# Shaping a minibinder against a Dyadobacter NTF2 family protein

A phenylalanine on a surface loop was the landmark of this site on a nuclear transport factor 2 family protein from Dyadobacter. Near its ring lay several acidic side chains, and across them sat a helical minibinder of 67 residues.

Target sequence: MIDMKQFSNEWIEAWNDHDIEKILSHYSEDIEFYSPIIKQLGTNSEGVIRDKNTLKDYFQKALGLYPDLFFNLHEILVGTESLILFYSSVNNKKSAEFMQFDQEGKINFVRAHYN

Starting binder: SAKELEEEFKQAKQRRLEYVDENIPEKLHEEAYKLVYKVFRKFKKKGDLEGAEEVVEELLKEIAKQA

All structures and outcomes here were predicted computationally, and real binding may differ.

The binder's second helix supplied most of the interface. Its Y33, K34 and Y37 gathered around target F70, K38 paired with target D68, and R41 hydrogen-bonded to the target backbone. From the first helix, K13 formed salt bridges with target E13 and D17. A script chose the substitutions, and each mutant was built from and compared with the best design so far, the working design. Substituted positions always belong to the binder.

## Y33K and L35D

In the second helix, Y33 rested against target F70, while L35 had no stable contact with the target. Predicted affinity increased, and both substitutions were carried forward. K33 still lay against F70, and D35 stayed off the interface. Lysine can cover a ring with its methylenes while bringing positive charge to an acidic site, which may have helped, although neither change was tested alone.

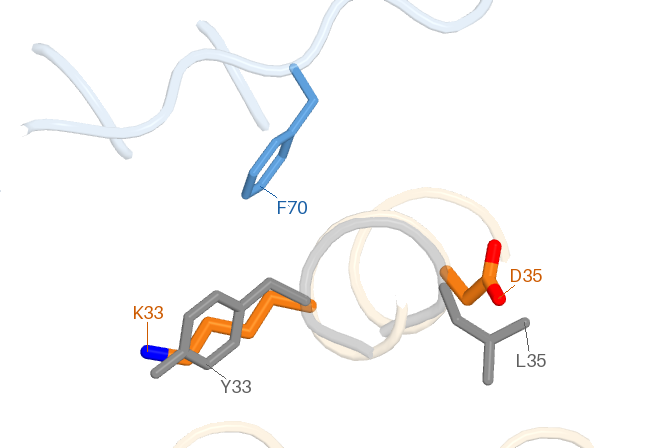
Y33K and L35D with target F70; in the close-ups, old side chains are gray, new ones orange and target residues blue. In every panel, a dashed line is a polar contact in that particular model; the text goes by what most predictions agree on, which may be fewer bonds.

## K34R and K44E

On the same helix, K34 leaned on target F70 and K44 grazed target D19. The modelled interface deteriorated, and the pair was dropped. R34 kept the F70 contact, whereas E44 found no lasting partner. A carboxylate near D19 may have been unfavorable, or the broader arginine may have fitted less well.

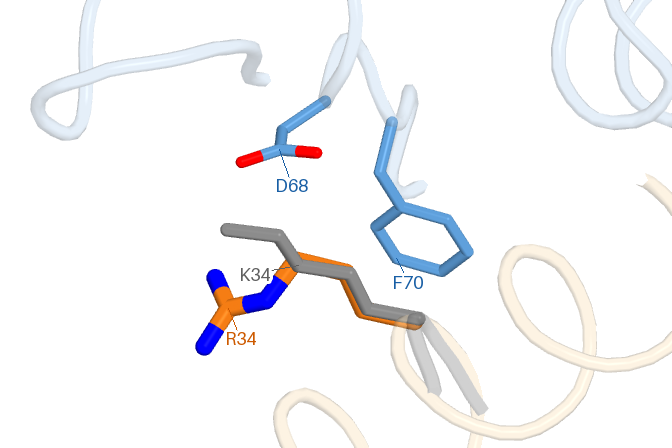
K34R beside target D68 and F70.

## R41K and K44E

R41 hydrogen-bonded to the backbone of target N16 and P67 and lay against D17 and H18, while K44 only brushed target D19. Predicted affinity decreased sharply, and the mutant could not be placed reliably on the target. Lysine keeps the charge but probably cannot bridge separate carbonyls as a guanidinium does. K44E may have added to the loss.

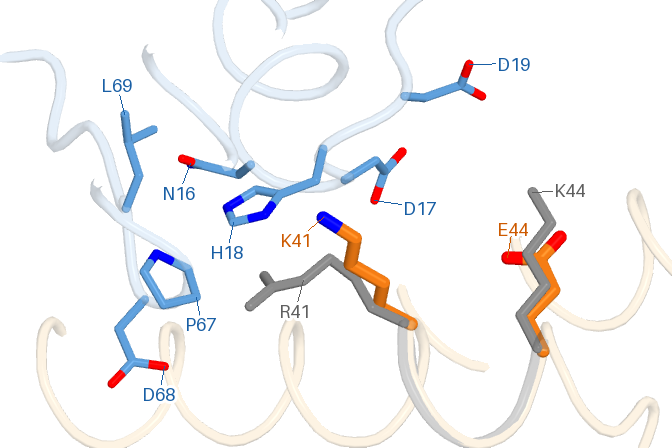
R41K and K44E laid onto the earlier pose, with target N16 to D19 and P67 to L69.

## E30Q

E30, early in the second helix, touched target F70 and N72. Exchanging its acid for an amide left predicted binding about the same, and E30 stayed. Q30 retained only the F70 contact, and the charge at this position seemed to matter little.

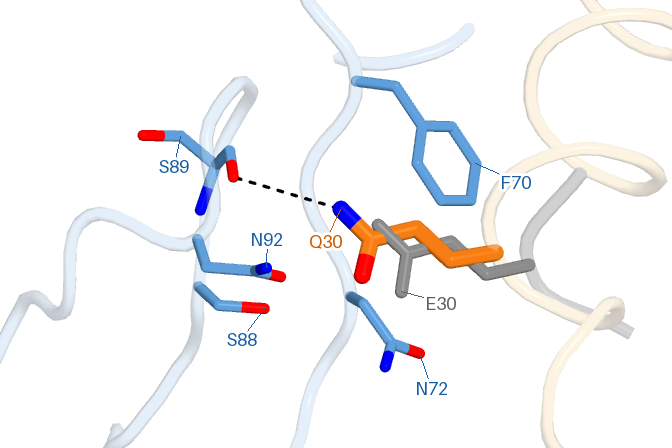
E30Q with target F70, N72 and nearby residues.

## K33S and R41Y

K33 lay along target F70, and R41 held the backbone of target N16 and P67. This pair was predicted to diminish binding severely, and no dependable binding mode emerged. Tyrosine cannot reproduce arginine's spread of hydrogen-bond donors, and serine offers a ring little surface, so either loss could have contributed.

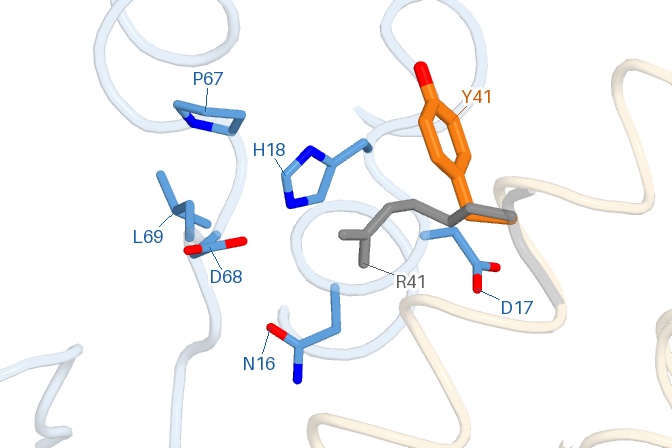
R41Y among target N16 to H18 and P67 to L69.

## E30Y and K33T

Both E30 and K33 contacted target F70, with E30 also reaching N72. Predicted affinity decreased, so the working design stood. Y30 and T33 kept the same partners, leaving the decline unexplained by contacts. Threonine's poor helix propensity or the missing positive charge may have played a part.

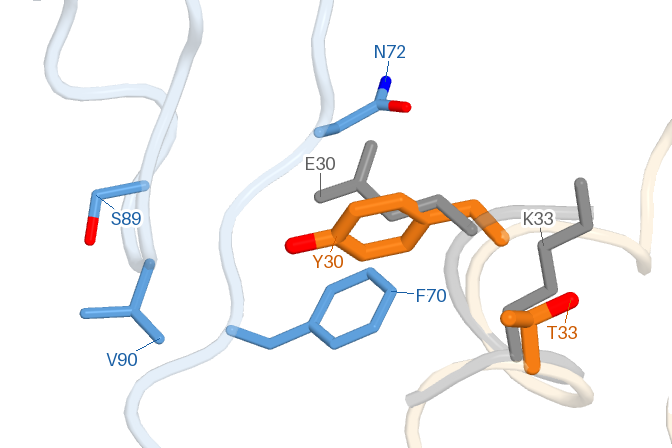
E30Y and K33T with target F70, N72, S89 and V90.

## K33V

Here K33, which packed against target F70, was replaced alone. The modelled interface deteriorated. V33 still touched F70, but binder E30 lost its contact with the ring. As with threonine, a short, branched, uncharged side chain appeared to serve this helical position less well than lysine.

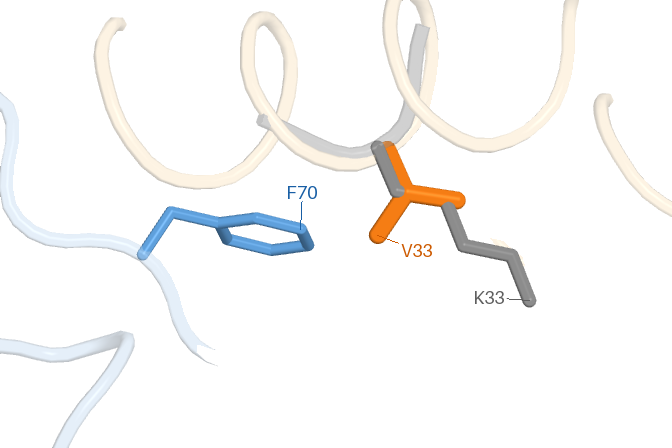
K33V next to target F70.

## Q14K and V39T

Q14, in the first helix, hydrogen-bonded to target E13, while V39, in the second, had no persistent target contact. The pair was predicted to boost binding and entered the working design. Neither new residue engaged the target steadily, so the gain came despite a lost hydrogen bond. Longer-range attraction between K14 and the acidic target helix was plausible, but its share could not be separated from that of T39.

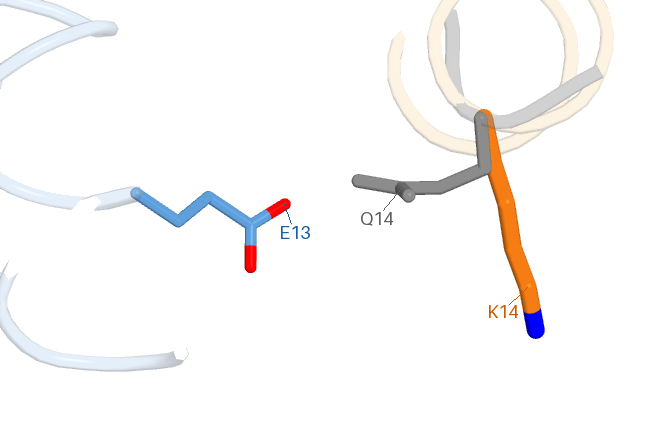
Q14K near target E13.

## K13F and E30T

Binder K13 formed salt bridges with target E13 and D17, and E30 sat against target F70 and N72. Predicted affinity decreased steeply. F13 made no lasting contact, while T30 hydrogen-bonded to target N72 and touched S89 and V90. Binder K33 and Y37 gained hydrogen bonds to target N72 and D17, respectively, but R41 lost its bond to the N16 backbone, along with a hydrogen bond and packing it had been making with H18. The new contacts apparently could not repay the missing salt bridges and loosened arginine.

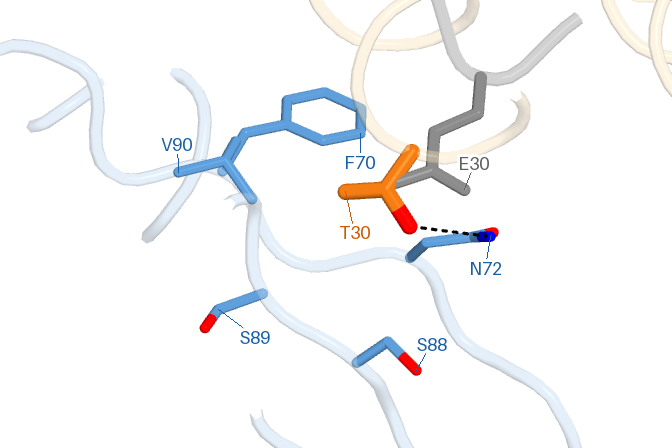
E30T with target F70, N72, S88, S89 and V90.

## I24L

I24 sat off the interface, in the loop between the first two helices. Predicted affinity was essentially unchanged, and the substitution was not kept. L24 likewise stayed clear of the target. Binder R41 lost its hydrogen bond to target H18, suggesting that this particular bond was dispensable.

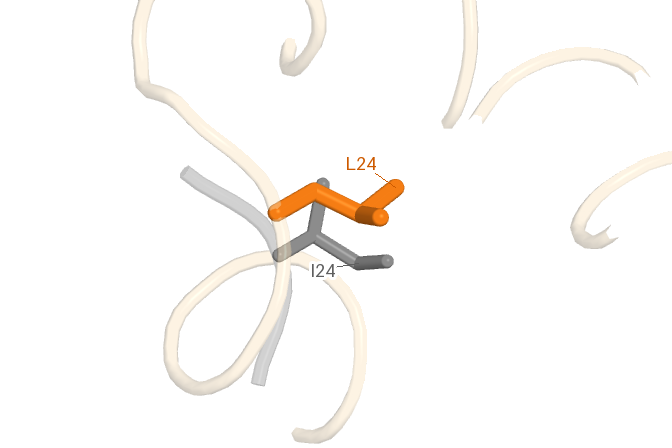
I24L, with no target residue close enough to draw.

## E30T and K33W

E30 and K33 both met target F70, and E30 also met N72. The modelled interface deteriorated badly, leaving no trustworthy placement of the binder. An indole may have been too bulky beside F70, though E30T had now appeared in two heavy losses and could not be cleared.

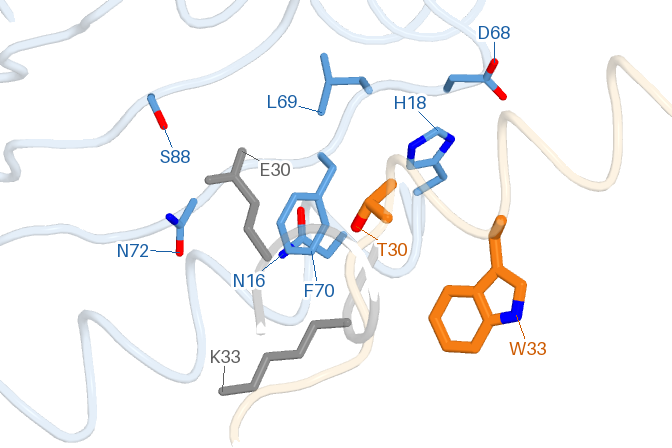
K33W and E30T laid onto the earlier pose, with target residues including N16, F70 and N72.

## E30V

This mutant changed only E30, the glutamate lying against target F70 and N72. Predicted affinity increased, and V30 joined the working design. Its partners were the same. Since glutamine had made no difference, removing the charge was probably not enough; a compact nonpolar side chain seemed to suit the surface beside the ring.

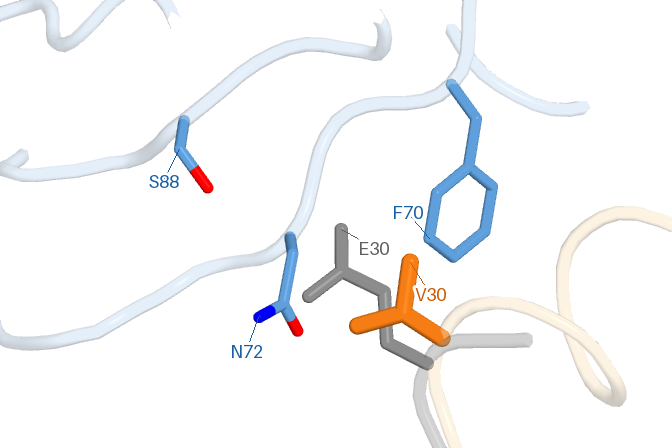
E30V with target F70, N72 and S88.

## N23K

N23, at the end of the first helix, had no regular target partner. Predicted binding held level, and the asparagine stayed. K23 found no partner either, suggesting that extra positive charge did not help just anywhere.

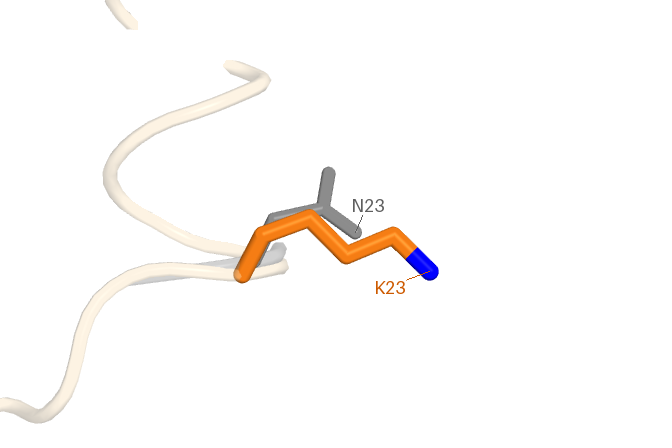
N23K, with no target residue within drawing range.

## K3A and E53L

K3 in the first helix and E53 in the third both lay outside the interface. Predicted affinity hardly moved, and neither substitution was retained. A3 and L53 also made no stable contact. The like-charge approaches of binder E6 to target D19 and binder K13 to target K22 disappeared, without evident benefit.

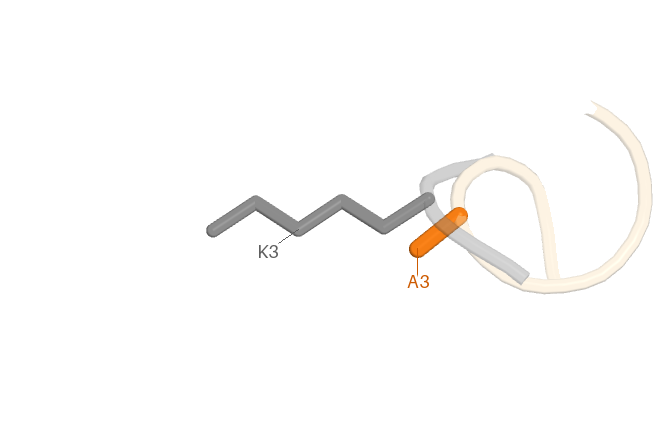
K3A, too far from the target for any of its residues to be drawn.

## K14Q and K33Y

K14 had no fixed target partner and K33 rested on target F70; both reverted to their starting residues. This was predicted to diminish binding greatly, and the binder had no convincing position on the target. The result fitted a preference for lysine at 33 or positive charge at 14, without distinguishing them. The starting design had accommodated Q14 and Y33, so the intervening substitutions probably mattered too.

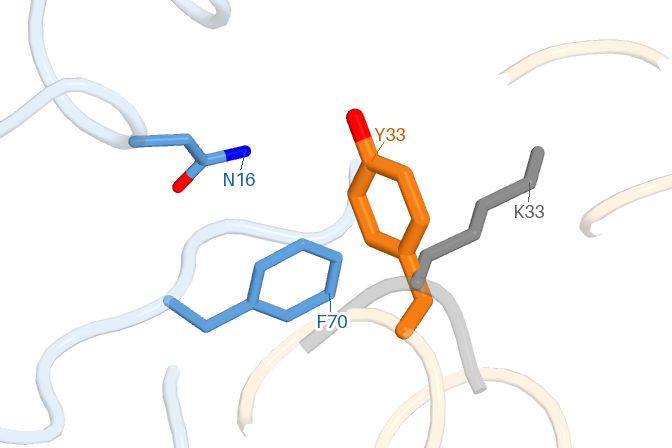
K33Y laid onto the earlier pose, with target N16 and F70.

## E53L and E57R

Neither of these third-helix glutamates engaged the target. Predicted affinity decreased dramatically. L53 and R57 remained off the interface, and binder E6 merely ceased to approach target D19, so the contacts gave no explanation. Because E53L had been tolerated alongside K3A, suspicion fell on E57R or the combination, perhaps acting through the binder's own fold.

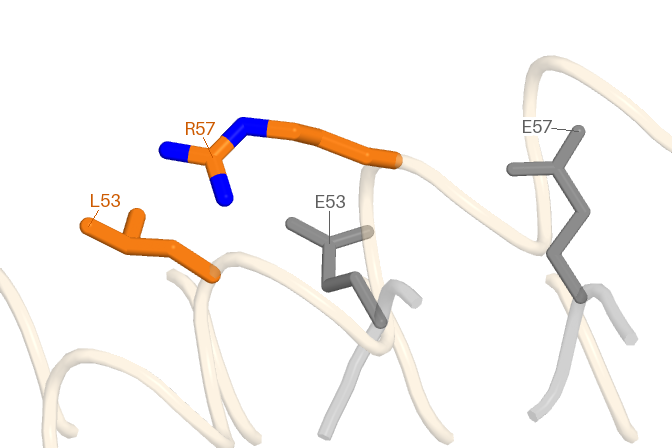
E53L and E57R, with the old binder laid onto the new pose and no target residue near enough to draw.

## E7A

E7, in the first helix, made no sustained target contact. The modelled interface was neither better nor worse, and the working design stood. A7 was similarly uninvolved, so this acid appeared to contribute little.

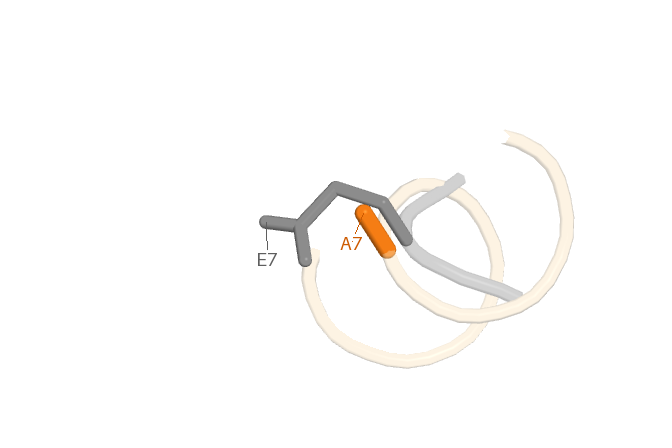
E7A, with no target residue close enough to show.

## R15D and E18D

R15 and E18, also in the first helix, lacked stable target partners. Predicted binding stayed much the same, and the pair was not adopted. Neither aspartate engaged the target, which may be why even a charge reversal was tolerated.

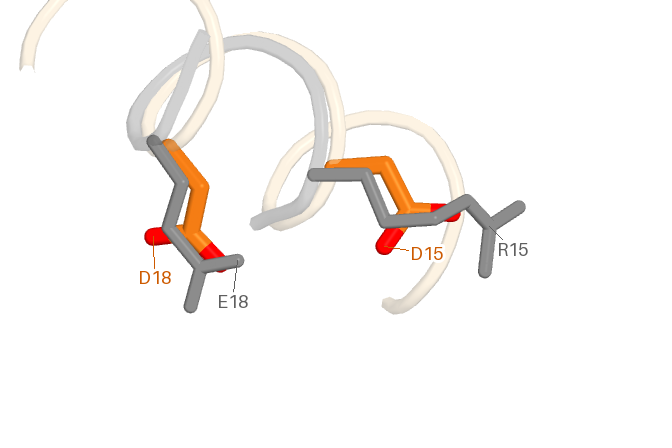
R15D and E18D, with no target residue in drawing range.

## The design with Q14K, E30V, Y33K, L35D and V39T

The best design overall was the one reached with E30V. Its interface was modelled with confidence, and its predicted binding was far better than at the start.

Final binder: SAKELEEEFKQAKKRRLEYVDENIPEKLHVEAKKDVYKTFRKFKKKGDLEGAEEVVEELLKEIAKQA

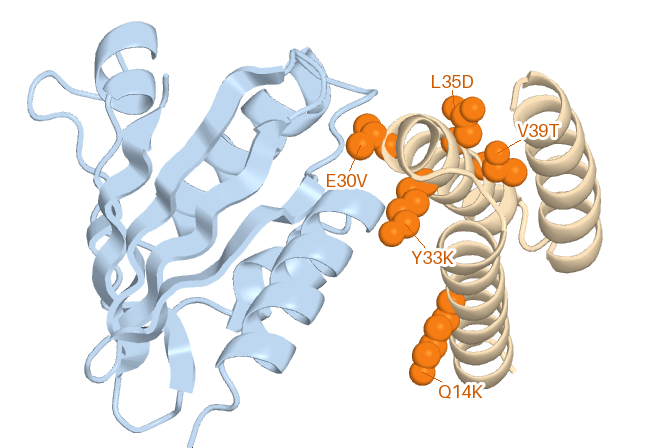
The final complex, with the target pale blue, the binder pale orange and the side chains that differ from the start as orange spheres.

## What this target wants from a binder

The predictions favored a helix that surrounded target F70 with nonpolar surface and offered positive charge to the nearby acids. Around the ring, that meant a compact valine at binder position 30, long lysines at 33 and 34, and Y37, which also lay against target N16 and D17. In the final design K34 reached target D68 and V90 as well. On the polar side, binder R41 bridged the backbone of target N16 and P67, K13 paired with target E13 and D17, and K38 with target D68.

The preferences at 30 and 33 had support from single substitutions. Those at 13, 34 and 41 rested on paired changes, and Y37 and K38 were never varied. K14, D35 and T39 arrived in favorable pairs but had no steady hold on the target.

The predictions argued against replacing R41 or K13, against short, branched or aromatic residues at 33 and, more tentatively, against an acid at 44 near target D19. Most changes away from the interface were neutral, but the third-helix pair showed that even distant substitutions could cost a great deal of predicted affinity.